# Mutating a minibinder against an Activator of Hsp90 ATPase homologue

The target was the Activator of Hsp90 ATPase homologue 1/2-like C-terminal domain-containing protein from Alteromonadaceae.

Target sequence: MSESILIDAIEQTRTFNQPIARVWAAISDPKQVAQWFGERAEYQLVAGSIGYFEWVNTDCAGKYAMRVEKVQAPNYFAWRWMNDTNVPFEINGSTLVEFILTEEGESTELLVRETGFASQKHWQMNTQGWQNELAELVAWLS

Starting minibinder: QMSEMAQLILRRLPIAQELYPRKVAADAAAIAAGRATPEEQVAMARLRQRMLNRVRQLADFLQQVLAEDNEERRRQGLPPIQ

Here is the predicted structure of the unmutated complex.
């Protein structure tokens, strides 16, 4: 068995001219997540909850199983999710997504970090994906 | 040869290009049939814009990846890929 190639984390940062409670709701409430991150999100906001994100009418449409890993309102929310559609959640093959919120005066800084990639291709696609989805989040909070 | 990433994008781009006009037509039909509330029409328009943005994103990404592939081919003394 070969050792895995080390693949760096994805880390992207956005600053919002919004209070932390507003940004927290946008990234943690599945009804709001569905407005900027795909078209549907279903999970309970509690560690251990298994659910999914769904994209529709796109080249990569389908349900991506996820598990909520940690919820520390309003500063930290983490989940793991699958790289392929319509398969059950498994820790092996999942990546970890972390949302870290920090108050900066009257603004809020969001750091999104994704780790655990086994494939450079997966890393590259998700890097582009986060750039696009965070632009949608900016629009949602405008 | 063309990288795995370029091959992946080339498989996905035509799908995205086909899906967009299908969504446009489906939304228009639903609206014409009175099967969409004003709120649903706003959501339809937002999704259409996201689908169009996805087509543009994939096209731009392909261009970037092919340029990187061709730079590597030039260093190896190979002709560029179209």
């Amino acid at each position: 068995m070969s050792e895995s190639i080390l693949i760096d984390a994805i880390e992207q940062t956005r600053t919002f001219n919004q209070p932390i409670a507003r940004v927290w709701a946008a990234i943690s409430d599945p009804k709001q997540v569905a407005q900027w991150f795909g078209e549907r999100a279903e999970y309970q906001l509690v560690a251990g909850s298994i659910g999914y994100f769904e994209w529709v009418n796109t080249d990569c449409a389908g349900k991506y199983a996820m598990r909520v890993e940690k919820v520390q309102a309003p500063n930290y929310f983490a989940w793991r999710w699958m790289n392929d559609t319509n398969v059950p959640f498994e820790i092996n093959g999942s990546t970890l997504v972390e949302f870290i919120l920090t108050e900066e005066g009257e603004s809020t800084e969001l750091l999104v970090r994704e780790t655990g990639f086994a494939s450079q291709k997966h890393w590259q696609m998700n890097t582009q994906g986060w750039q696009n989805e965070l632009a949608e989040l900016v629009a949602w909070l405008s | 040869q063309m990288s795995e990433m370029a091959q992946l994008i080339l498989r996905r781009l035509p799908i995205a290009q086909e899906l967009y006009p299908r969504k446009v037509a489906a939304d228009a039909a639903a609206i014409a049939a009175g099967r969409a509330t004003p709120e649903e029409q706003v959501a339809m328009a937002r999704l259409r814009q996201r689908m169009l943005n996805r087509v543009r994103q994939l096209a731009d990404f392909l261009q970037q990846v092919l340029a990187e592939d061709n730079e590597e081919r030039r260093r190896q003394g190979l002709p560029p890929i179209q």

Every structure and binding change here was computed, and none was checked by experiment.

## 1. K23N+Q57M

The first candidate, K23N+Q57M, was predicted to bind better and became the parent, the design carried forward. On binder helix 1, Lys23 had only grazed target Asn57, so asparagine gave up little. On helix 2, Met57 kept glutamine's contact with target Asn132 and also reached Gln128, while binder Leu58 and Phe61 gained contact with target Met125. Broader packing may have helped, though neither mutation was tested alone.

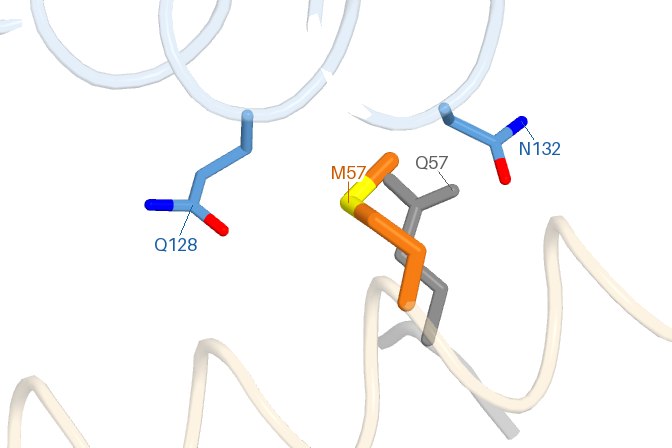
Q57M beside target Gln128 and Asn132, with the old side chain gray, the new one orange and target residues blue. These views use one predicted model apiece and draw its polar contacts as dashes; only those that persist from model to model count as bonds in the text.

## 2. L19P+F61L

L19P+F61L was expected to be a far weaker binder. In the parent, Leu19 lay against target Asn57 and Thr58, and Phe61 covered target Gln124, Met125 and Gln128. The candidate could not be placed reliably, so we can only infer that proline disturbed helix 1, that leucine covered too little surface, or both.

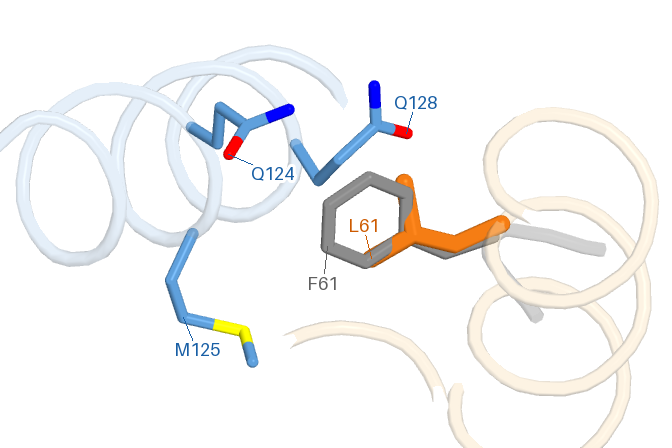
F61L overlaid on the parent's pose, near target Gln124, Met125 and Gln128.

## 3. R50P+R54Q

With R50P+R54Q, binding became much less likely, by the model. Consider what these helix 2 arginines had done: Arg50 hydrogen-bonded to the target backbone at Gln35 and Gly38, and Arg54 formed a salt bridge with target Asp59. No dependable complex emerged, plausibly because both charges vanished and a proline interrupted the helix.

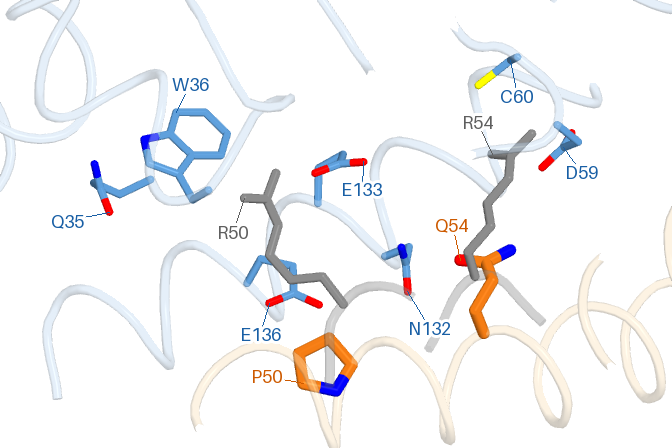
R50P+R54Q overlaid on the parent's pose, with target residues including Gln35, Asp59 and Glu136.

## 4. R54W+L58V

R54W+L58V was far inferior by the score, and its placement was uncertain. Tryptophan could not replace the salt bridge from binder Arg54 to target Asp59. Valine, shorter and less comfortable in a helix, may also have lost Leu58's contact with target Met125.

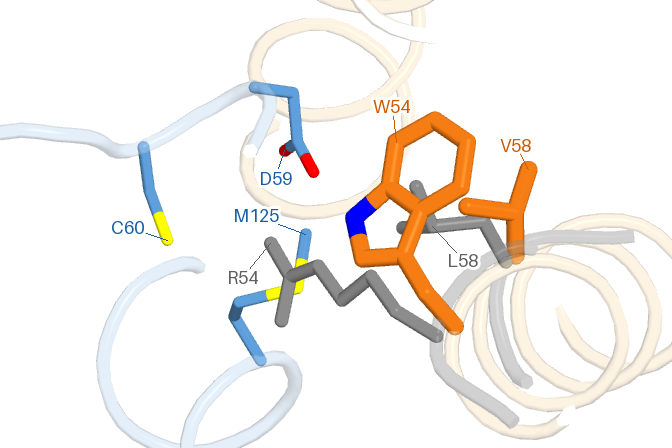
R54W+L58V superimposed on the parent's pose, beside target Asp59, Cys60 and Met125.

## 5. R12M+I31A

Next came R12M+I31A, predicted to bind much worse. On helix 1, Arg12 had paired with target Asp59, whereas Ile31 had no lasting target contact. The missing charge was the natural suspect, but without a trustworthy complex, an effect of Ala31 on the binder's fold remained possible.

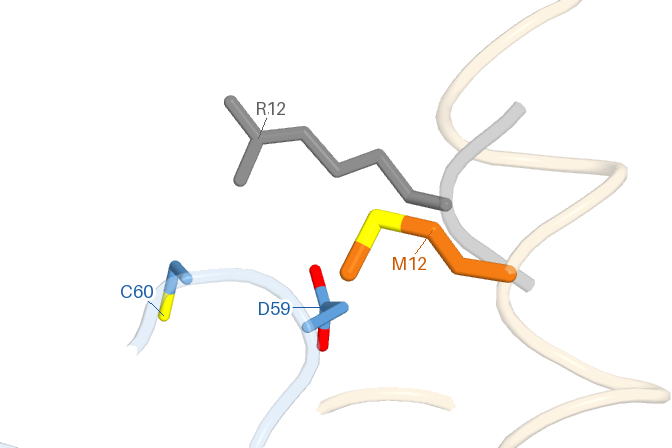
R12M superimposed on the parent's pose, beside target Asp59 and Cys60.

## 6. L8E

L8E was expected to enhance affinity greatly, and this candidate became the parent. Leu8, on helix 1, had rested against target Met125. Glutamate instead lay along target Lys121 and formed a salt bridge with it, while binder Glu4 lost its own bridge to that lysine. Here we can credit one mutation. Position 8 was probably the better place from which to offer the lysine a negative charge.

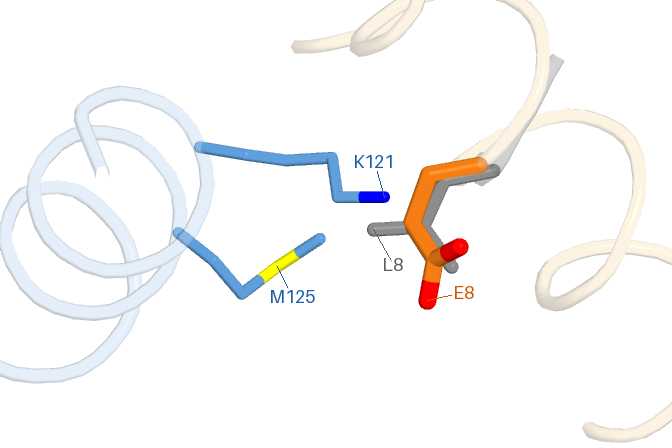
L8E with target Lys121 and Met125.

## 7. N23R+Q76R

N23R+Q76R was superior by the score and took over as parent. Where binder Asn23 had only brushed target Asn57, the longer arginine made a hydrogen bond. Binder Ala16 also gained contact with target Asp59, and binder Arg54 with target Thr58. Position 76, on helix 2, had no steady partner before or after, although its new charge could have contributed.

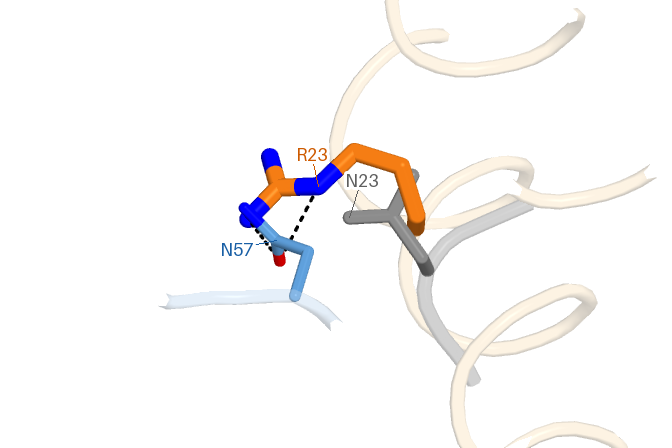
N23R beside target Asn57.

## 8. Q64L

Q64L left predicted binding about the same and was not kept. Glutamine and leucine alike only skimmed target Gln128 from helix 2, so a more hydrophobic side chain apparently had little to bury there.

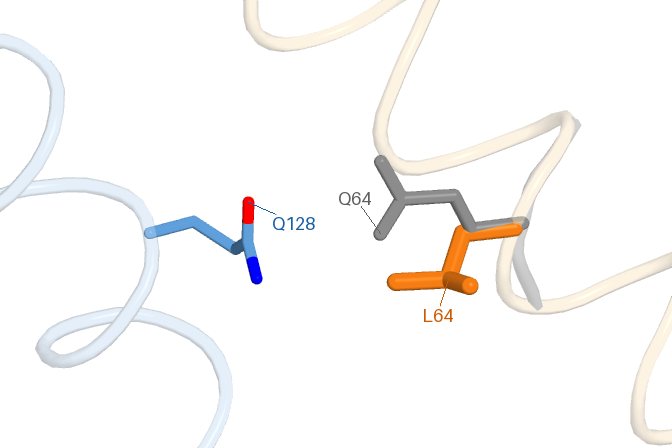
Q64L beside target Gln128.

## 9. E4Y

A weaker binder was expected from E4Y. Both side chains, early in helix 1, made only glancing contact with target Lys121, but binder Ala16 lost its contact with target Asp59. Glutamate may have offered a loose attraction to the lysine, though the contacts did not settle the matter.

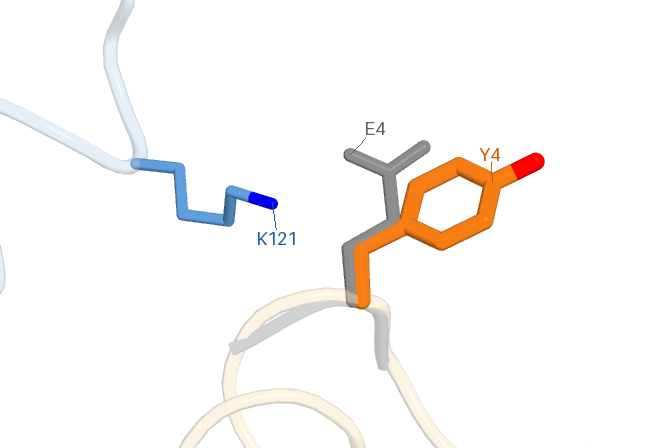
E4Y next to target Lys121.

## 10. R12V+M51L

By the model, R12V+M51L was far less likely to bind, and no reliable arrangement was found. Binder Arg12 had bridged to target Asp59 and touched Met125, while binder Met51 had leaned on target Asn57. Short, neutral valine could supply neither arginine's reach nor its charge. This echoed candidate 5, although again a second mutation shared the suspicion.

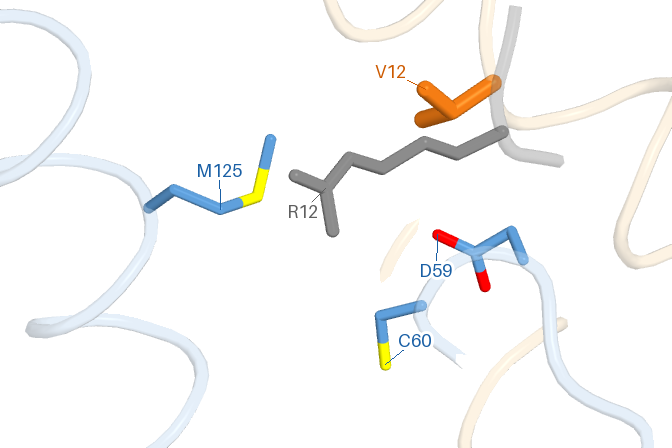
R12V with target Asp59, Cys60 and Met125.

## 11. E8Y+F61M

E8Y+F61M was expected to reduce affinity sharply. Binder Tyr8 touched target Lys121 and Met125 but lacked the salt bridge. Binder Met61 retained target Met125 and Gln128 but lost Gln124, and other contacts shifted in both directions. As with the original leucine at position 8, packing seemed a poor substitute for charge, though losing the ring at 61 may also have mattered.

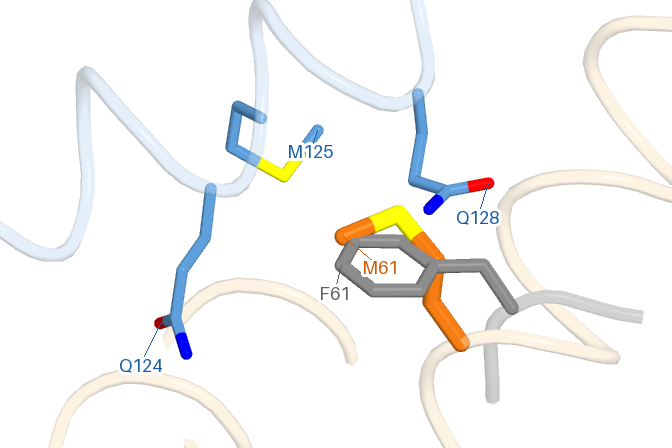
F61M against target Gln124, Met125 and Gln128.

## 12. N53D

The single mutation N53D was predicted to bind worse. On helix 2, Asn53 had hydrogen-bonded to target Glu136. Aspartate kept nearly the same shape but replaced a hydrogen-bond donor with a negative charge, presumably turning attraction into repulsion. Binder Ala16 and Arg54 also lost packing against target Asp59 and Thr58, respectively.

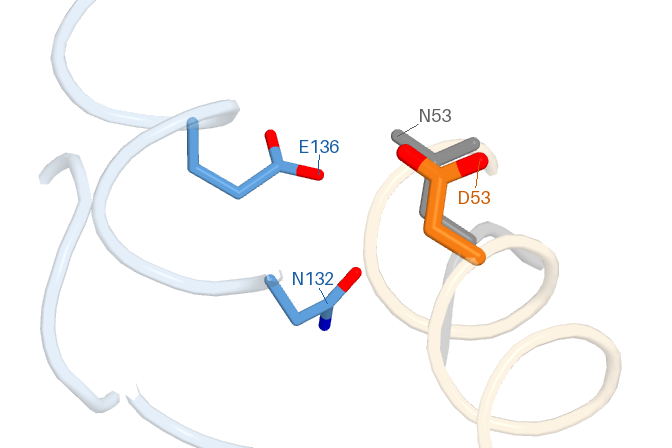
N53D near target Asn132 and Glu136.

## 13. Q49R+L58M

Q49R+L58M proved much inferior by the score. Yet helix 2 gained salt bridges, from the previously unengaged position 49 to target Glu136 and from Arg50 to target Glu39. Binder Met58 also pressed on target Asp59, which leucine had only grazed. Meanwhile, Arg50 lost target Trp36 and the backbone of Ala34, and binder Ala16 lost target Asp59. Perhaps the new pairings came at the expense of a better fit.

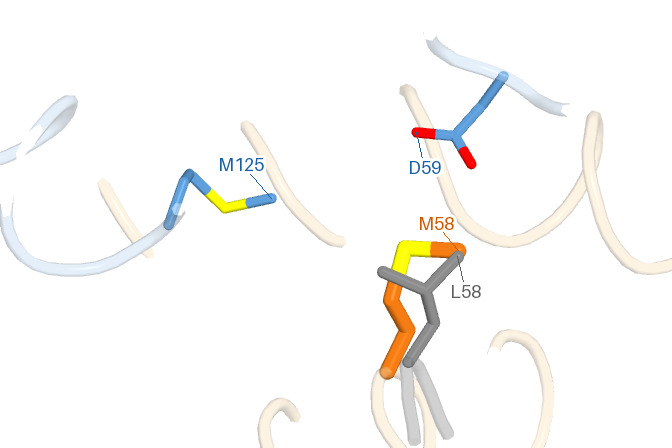
L58M with target Asp59 and Met125.

## 14. L19I+R23K

Predicted binding was essentially unchanged by L19I+R23K, so the parent stayed. On helix 1, isoleucine preserved leucine's contacts with target Asn57 and Thr58, while lysine lost arginine's hydrogen bond to Asn57. That bond therefore seemed dispensable, a caution against crediting it for candidate 7.

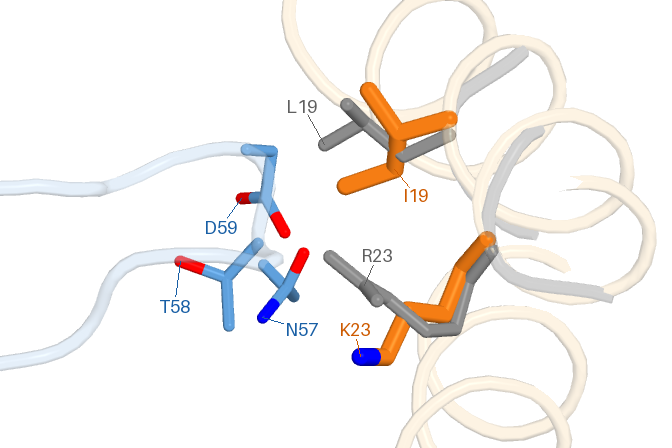
L19I+R23K along target Asn57, Thr58 and Asp59.

## 15. L47H+M57W

L47H+M57W was expected to make a much weaker binder. Binder Trp57 kept methionine's partners, adding contact with target Gly129 and a hydrogen bond to the backbone of Gln128. However, binder His47 lost leucine's contact with target Glu39, and binder Ala16 and Arg50 let go of target Asp59 and Ala34, respectively. The bulky ring may have shifted the helix, or the loss at 47 may have dominated.

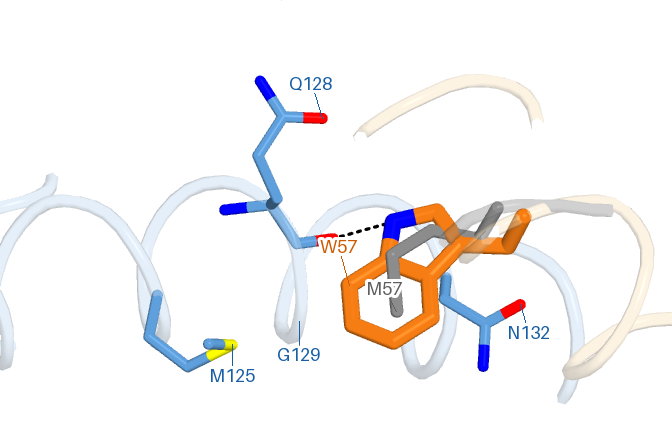
M57W among target Met125, Gln128, Gly129 and Asn132.

## 16. M51H+F61T

For M51H+F61T, the prediction was far worse binding. Binder Met51 had packed against target Asn57, which histidine scarcely reached. Binder Thr61 hydrogen-bonded to target Gln128 but gave up Gln124 and Met125, and binder Arg23 switched partners. New polar contacts apparently did not repay the lost packing.

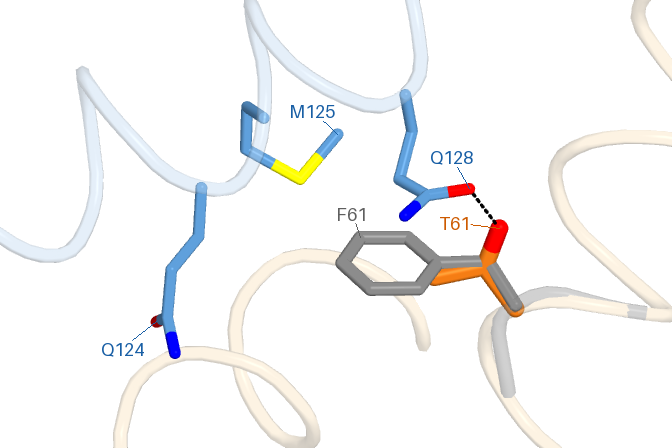
F61T facing target Gln124, Met125 and Gln128.

## 17. R50N

R50N alone was expected to reduce affinity greatly. Binder Arg50 had hydrogen-bonded to the target backbone at Ala34, Gln35 and Gly38, and lain against Trp36 and Glu136. Asparagine kept only the Glu136 contact. It probably lacked the length and positive charge to engage the carbonyls around the end of that target helix.

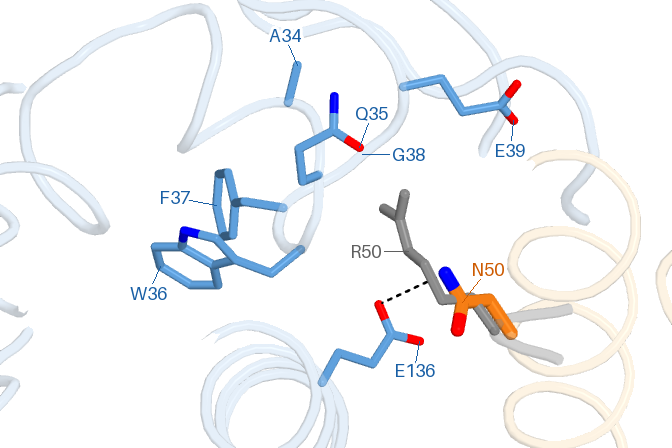
R50N with target Ala34 through Glu39, and Glu136.

## What the predictions favored

The best design was candidate 7, carrying L8E+K23R+Q57M+Q76R relative to the start. It was predicted to bind far better than the starting design, with a confidently modelled interface.

Final sequence: QMSEMAQEILRRLPIAQELYPRRVAADAAAIAAGRATPEEQVAMARLRQRMLNRVRMLADFLQQVLAEDNEERRRRGLPPIQ

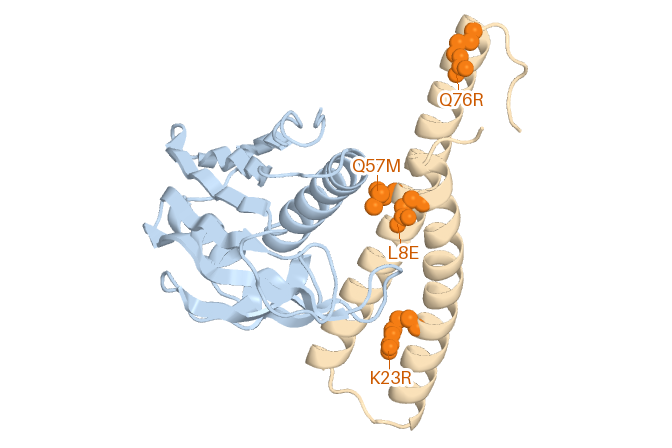
The final complex, with the target pale blue, the binder pale orange and the mutated side chains as orange spheres.

So what did this target want? The predictions favored precisely placed polar groups on the binder. Single mutations supported Glu8 opposite target Lys121, Arg50 against the target backbone around Gln35, neutral Asn53 beside target Glu136, and glutamate over tyrosine at position 4. Paired mutations suggested, less firmly, keeping Arg12 and Arg54 around target Asp59.

Around these, the predictions favored hydrophobic packing: binder Phe61 and Met57 along the target helix from Gln124 to Asn132, Leu47 against target Glu39, and Met51 with leucine or isoleucine at 19 against the target's Asn57 loop. They argued against helical prolines, an acid beside target Glu136, removing the arginines at 12, 50 or 54, and trading established packing for extra hydrogen bonds or salt bridges.